Biochemist: How does a nanobody grip a site where greasy side chains on helices and strands lie among polar groups that are costly to strip of water? Our target is the putative monooxygenase YcnE.

Target sequence: MIKIVAKNTVKEGKKEELLLLIKELVDKSRAEEGNISYDLCEDINDSNVLTFIEEWKDQDAIDKHNATEHFTRLVPKIGALTIAEGSEIRLYTKVL

Starting nanobody: QVQLVESGGGLVQAGDSLTLSCAASGRTFSLLVMGWFRQHPGKEREFVASISWIGDVTYYADSVKGRFTISRDDVKNMVYLQMNSLKPEDTAVYYCAAARYYNFRLVASPNNYWGQGTQVTVSS

Co-folded model of the target and the binder:
Amino acid sequence: MIKIVAKNTVKEGKKEELLLLIKELVDKSRAEEGNISYDLCEDINDSNVLTFIEEWKDQDAIDKHNATEHFTRLVPKIGALTIAEGSEIRLYTKVL
Amino acid sequence: QVQLVESGGGLVQAGDSLTLSCAASGRTFSLLVMGWFRQHPGKEREFVASISWIGDVTYYADSVKGRFTISRDDVKNMVYLQMNSLKPEDTAVYYCAAARYYNFRLVASPNNYWGQGTQVTVSS
């Protein structure tokens, strides 16, 4: 099991547009066979910091996710509404 | 799993052009975004440019916009950095990077695949 924490910051004035795209990404990602969970979380101290917290069965599930129509269509559009500063992605294996 | 090899670095004069190449080999079908970082002496790696395999999206650092162009060749699994109007401030070791796990932006991360780097030196 692999947990992904992907921190992103929305461009000023773009949050509403971003959330519409992310809603579709979340809904369709949750429907994937290998997905255990897929959540977007807002930082309690900065409402422009939006973090994906995901759990996948294995690396093959993540590879399939990256090849889906919803990922390949939506991710470039979402990326255009974010800034590079503060972006971070970390992967974890679940211990407990 | 993926190896990245940079080439094309060297010594040039201010105002010259240079093309860097990055060859990807191994399990390359999983690559979604590649790019270039550079490291000035005594500094941390800084972002230069990136190109996505999905959506053909490119990003550039403000310091290189209009002078540098990133491109790719999917058949050869190559990424190129065309550097025009080079300045002494562009002197650095240039690293090819590929995101192991896609985020919306390419960032300097220990999780990336990294090349060994190629030196670019721009004399005045």

Structural biologist: Every structure here is modeled, and every effect on binding is an estimate untested by experiment. Numbering runs sequentially along each chain, without an antibody scheme. Edits are always in the binder, and each trial is compared with the reference, the best design so far.

Biochemist: What do Y101W and R105K do together in CDR3?

Structural biologist: Predicted binding is greatly reduced, with no reliable pose. In the reference, Y101 rests on target I89 and L91, while R105 hydrogen-bonds to the backbone of target T82. Either edit could be responsible.

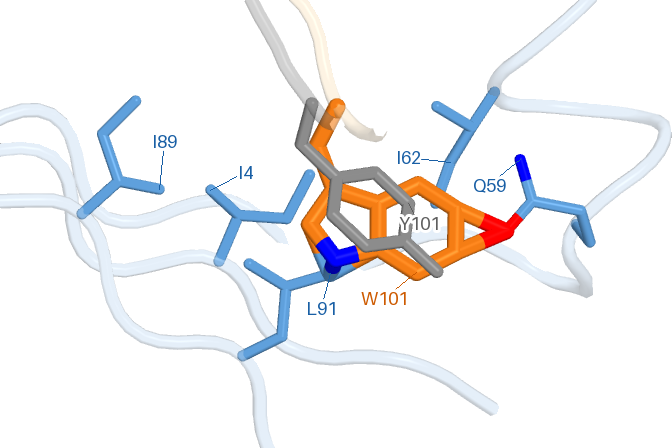
Y101W near target I89 and L91, with the old side chain gray, the new one orange and target residues blue. Dashes in these pictures mark polar contacts in a single prediction; the description keeps to bonds found in a majority of the models.

Biochemist: And Y101R alone?

Structural biologist: Predicted binding is essentially unchanged. Arginine gives up target L91 but touches I4, I62, F71 and I89, hydrogen-bonds to Y38 and forms a salt bridge with E54. These gains may only offset the cost of desolvating its charge.

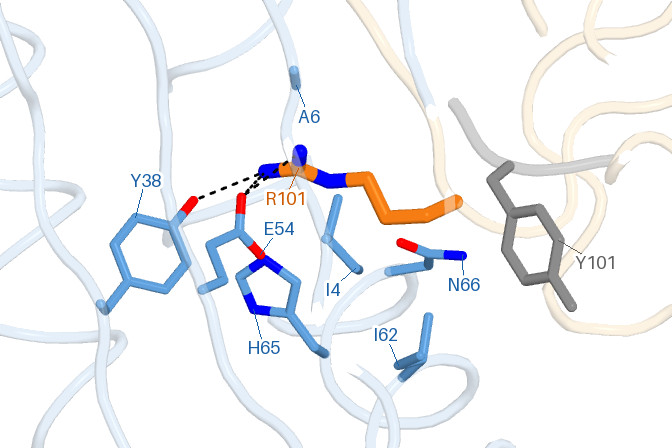
Y101R with target I4, Y38, E54 and I62.

Biochemist: What about R105I?

Structural biologist: It is predicted to destabilize the complex severely, and the pose becomes uncertain. Arginine lies against target I83 and A84, near the like charge of K11. Isoleucine removes that repulsion but cannot donate the hydrogen bond to T82, which may matter more.

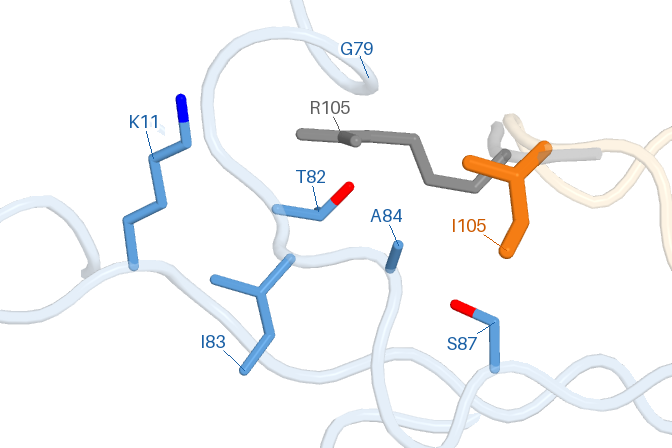
R105I with target K11, T82, I83 and A84.

Biochemist: How does Y59F fare in CDR2?

Structural biologist: It is computed to be about neutral. Losing the hydroxyl removes a hydrogen bond to the backbone of target G79, and the ring settles on A80. That bond appears dispensable.

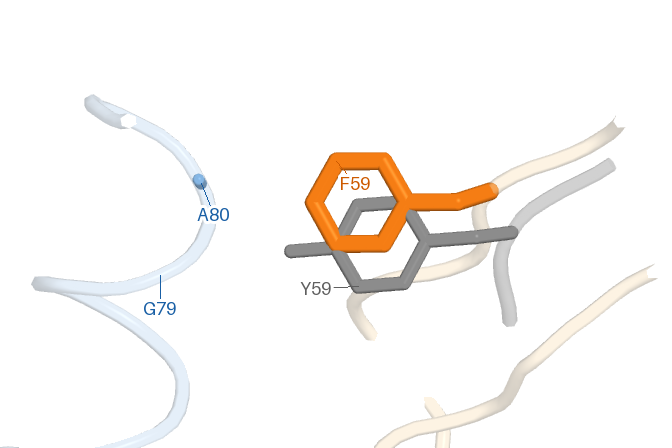
Y59F beside target G79 and A80.

Biochemist: And F104E, in CDR3?

Structural biologist: It is computed to be highly unfavorable, with no trustworthy pose. Phenylalanine nestles among target N8, F52, V75, I78 and G79, a largely nonpolar pocket that probably cannot compensate a buried carboxylate.

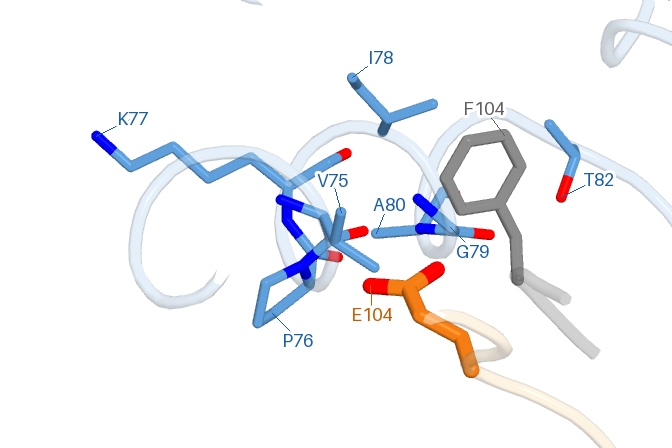
F104E laid onto the earlier design's pose, near target V75, I78 and G79.

Biochemist: What about F104I?

Structural biologist: This too is predicted to bind far more weakly, without a dependable pose. Hydrophobicity alone seems insufficient: a shorter, branched side chain may fail to span the pocket between target F52 and V75.

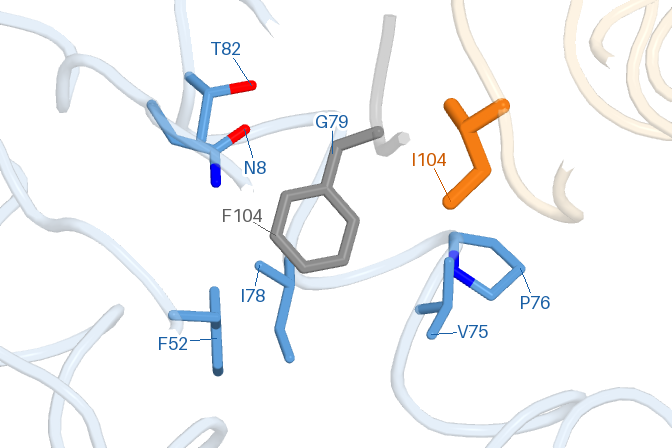
F104I laid onto the earlier design's pose, near target F52, V75 and I78.

Biochemist: What does A99S do in CDR3?

Structural biologist: It is predicted to stabilize the complex, and becomes the reference. Neither alanine nor serine steadily touches the target. However, binder R100 gains a salt bridge with target D63 and a backbone hydrogen bond to N66, and binder Y101 reaches target I62. Serine may act indirectly, by adjusting the loop.

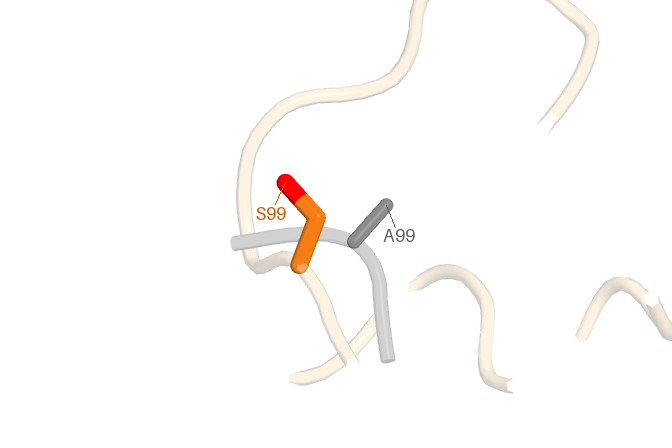
A99S, with no target residue close enough to draw.

Biochemist: Then F29S in CDR1 with Y59M?

Structural biologist: Predicted binding is greatly improved, so both edits join A99S in the reference. Position 29 has no steady target contact before or after, and methionine loses tyrosine's faint touch on target G79 and A80. Binder R105 gains target S87, but other packing is lost. The contacts don't explain the gain, and neither edit can be credited alone.

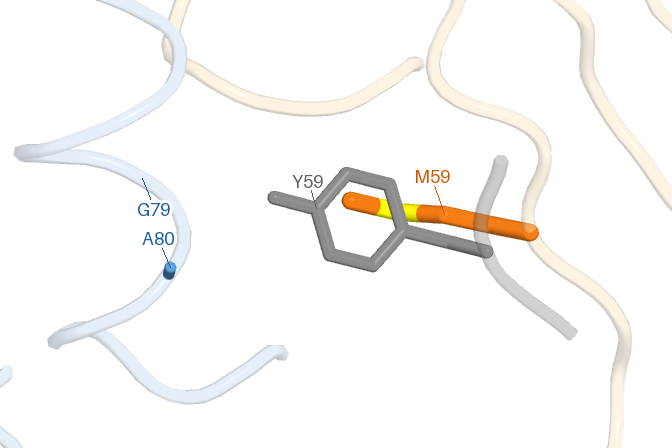
Y59M near target G79 and A80.

Biochemist: How about L32S, in CDR1?

Structural biologist: It badly underperforms in silico. Leucine covers target N66 and F71, whereas serine only grazes N66. Binder I54 also slips off target F71, V75 and P76, suggesting that leucine helps seat its CDR2 neighbor on the helix.

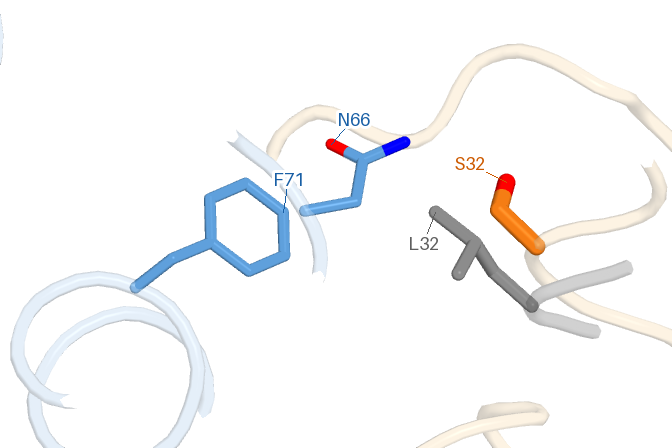
L32S with target N66 and F71.

Biochemist: And N111Y, late in CDR3?

Structural biologist: It is predicted to destabilize the complex greatly. Asparagine only brushes target I89, R90 and L91, and tyrosine makes no steady contact. Binder S109 loses its hydrogen bond to the target I89 backbone, and binder R105 and V107 lose contacts too, so the loop's shape may be disturbed.

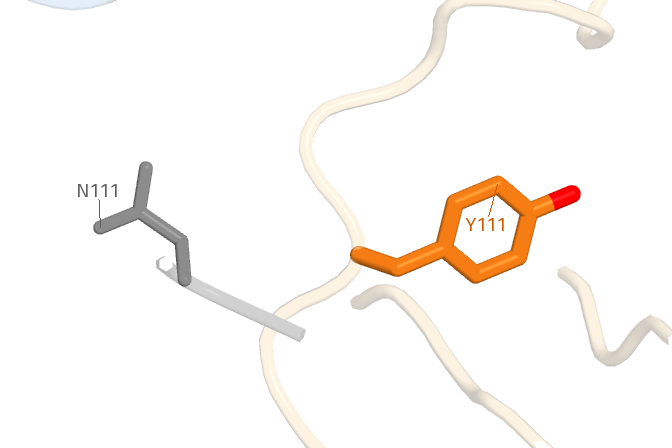
N111Y, with the old binder laid onto the new pose and no target residue close enough to draw.

Biochemist: What happens with I54S and Y102F?

Structural biologist: The pair is predicted to bind much more weakly. Serine abandons isoleucine's packing on target F71, T72, V75 and P76, while phenylalanine at 102 keeps V75 and adds F71. The lost helix packing is the likelier cause, though it is not isolated.

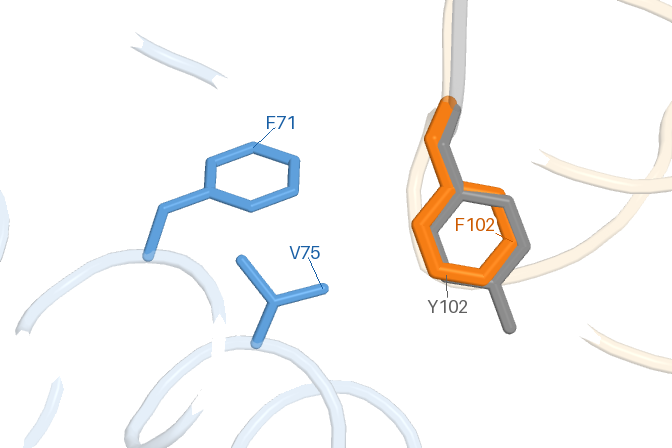
Y102F with target F71 and V75.

Biochemist: And S30F with F104Y?

Structural biologist: Predicted binding is reduced. F30 in CDR1 newly touches target D63, Y104 keeps phenylalanine's pocket partners, and binder S109 loses its bond to target I89. Burying a hydroxyl could be costly, but either edit may be responsible.

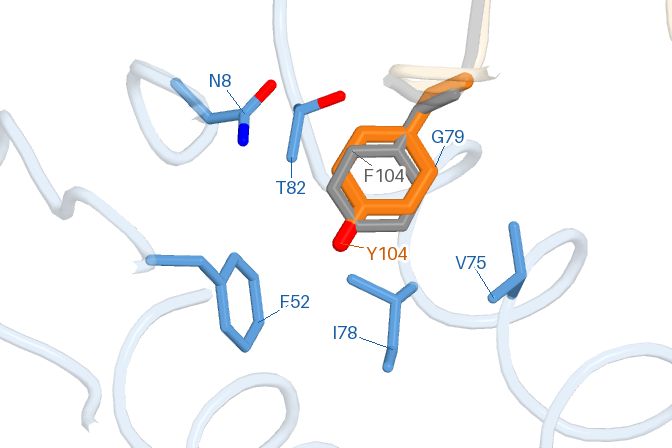
F104Y among target N8, F52, V75 and I78.

Biochemist: What does N103M do in CDR3?

Structural biologist: Predicted binding is about the same. Asparagine hydrogen-bonds to target N8 and S87 and to the backbones of K7 and E88. Methionine gives up those bonds and packs against A6 and F52, so nonpolar contact apparently can replace the polar network.

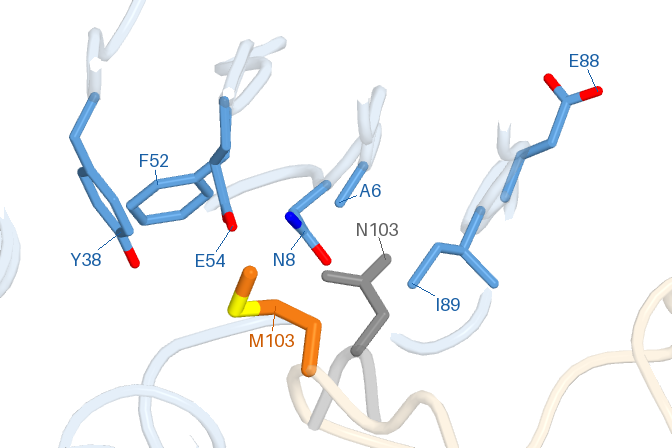
N103M with target A6, N8, F52 and E88.

Biochemist: How about G55R in CDR2 with R100P?

Structural biologist: Together they are computed to be very unfavorable, leaving the pose unresolved. Glycine just skims target P76, where arginine might crowd. Proline cannot keep R100's salt bridge with target D63, and it constrains the backbone. Their effects cannot be separated.

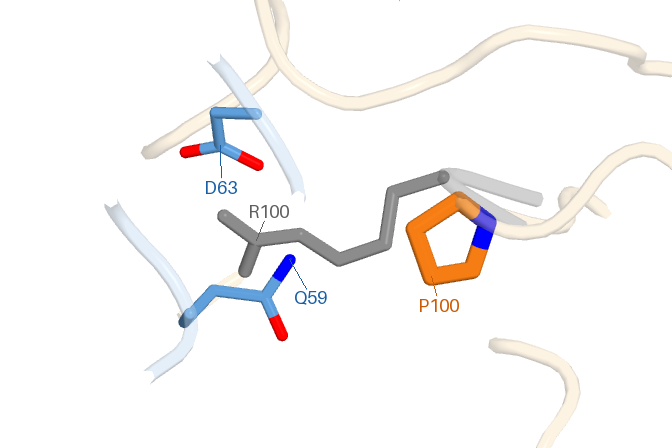
R100P near target Q59 and D63.

Biochemist: And R100H with N111V?

Structural biologist: This pair falls far below the reference in silico. Histidine, shorter and mostly uncharged, loses target Q59 and D63 and scarcely reaches N66. Valine loses asparagine's light touch on the target strand. Both could contribute.

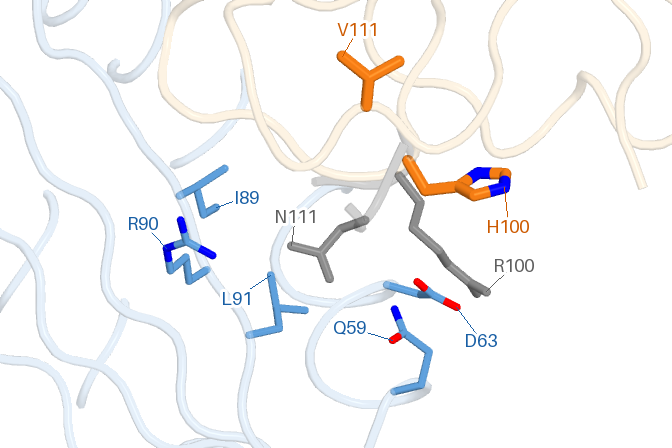
R100H and N111V with target Q59, D63, I89, R90 and L91.

Biochemist: What about P110H, in CDR3?

Structural biologist: It is predicted to bind more weakly. Proline hardly touches target R90, and histidine has no steady partner. The bond from binder S109 to target I89 disappears again, so proline's rigidity may help position its neighbor.

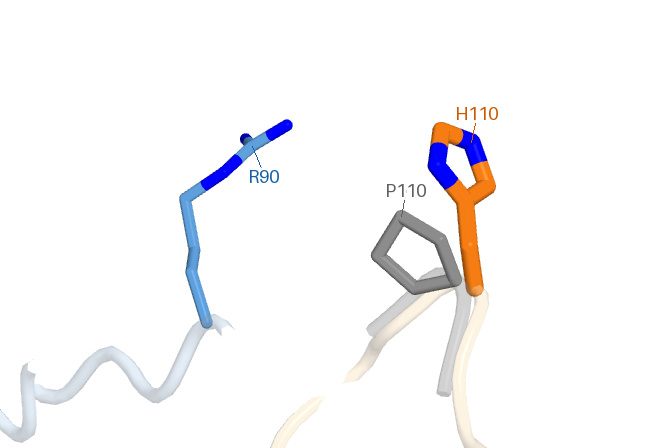
P110H near target R90.

Biochemist: And Y101T with P110I?

Structural biologist: Predicted binding is sharply reduced, and no convincing pose emerges. In this reference, Y101 hydrogen-bonds to target Q59 and lies against I62 and L91. Threonine may lack the reach that tyrosine and arginine share, but losing proline could also account for the result.

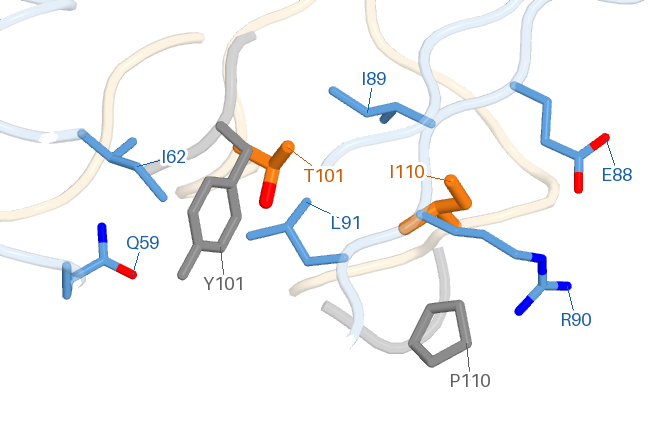
Y101T and P110I with target Q59, I62, R90 and L91.

Biochemist: How does I54V fare?

Structural biologist: It is computed to make little difference. Valine loses target T72 but keeps F71, V75 and P76, suggesting that a slightly smaller hydrophobe suffices.

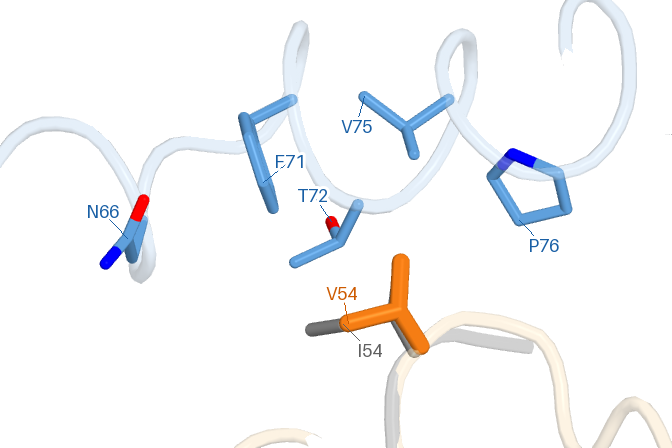
I54V with target F71, T72, V75 and P76.

Biochemist: And I54S with Y102G?

Structural biologist: They are predicted to destabilize the complex greatly. Serine again leaves the target helix, glycine loses target V75, and binder N103 loses its bonds to target K7 and S87. Both I54S pairings fare poorly, which implicates serine without isolating it.

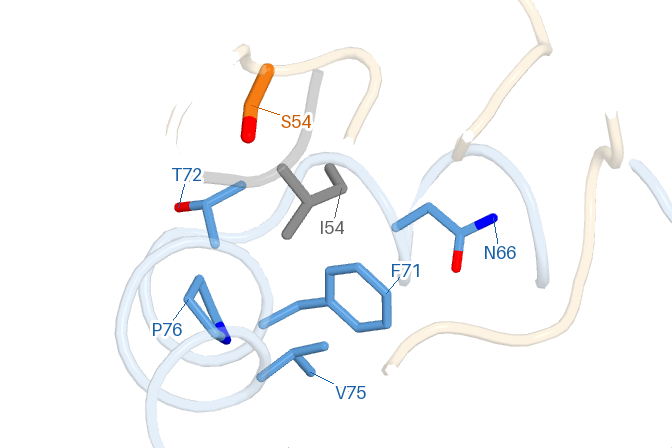
I54S near target F71, T72, V75 and P76.

Biochemist: Which design comes out best overall?

Structural biologist: The one carrying F29S, Y59M and A99S. It is predicted to bind far more tightly than the start, with a confidently modeled interface, although none of the new side chains steadily touches the target.

Final sequence: QVQLVESGGGLVQAGDSLTLSCAASGRTSSLLVMGWFRQHPGKEREFVASISWIGDVTMYADSVKGRFTISRDDVKNMVYLQMNSLKPEDTAVYYCAASRYYNFRLVASPNNYWGQGTQVTVSS

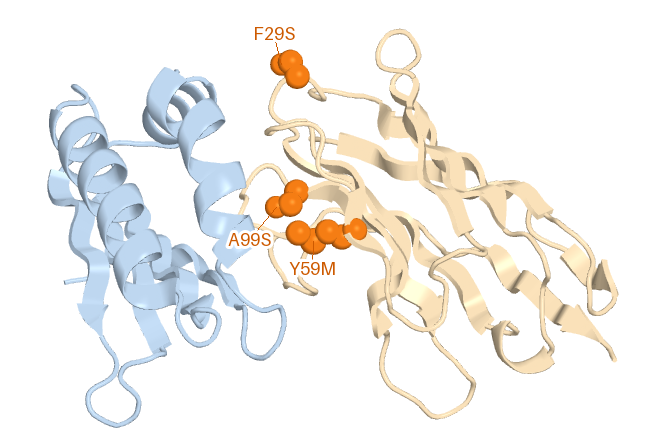
The final complex, target pale blue and binder pale orange, with side chains that differ from the start as orange spheres.

Biochemist: So what does this target want from a binder?

Structural biologist: The predictions favor phenylalanine at binder 104 in the pocket by target F52, with leucine at 32 and isoleucine or valine at 54 covering the helical patch around target F71. They favor arginine at 105 bonding to target T82 and, less certainly, at 100 pairing with target D63. Binder 101 accepts tyrosine or arginine, and 103 asparagine or methionine. Keeping binder P110 and N111 appears to hold S109 against the target strand.

They argue against charge or a smaller branched residue at binder 104, isoleucine at 105, serine at 32 and probably 54, and bulky replacements at 110 or 111, where even slight contact with the target does not make a position free to change.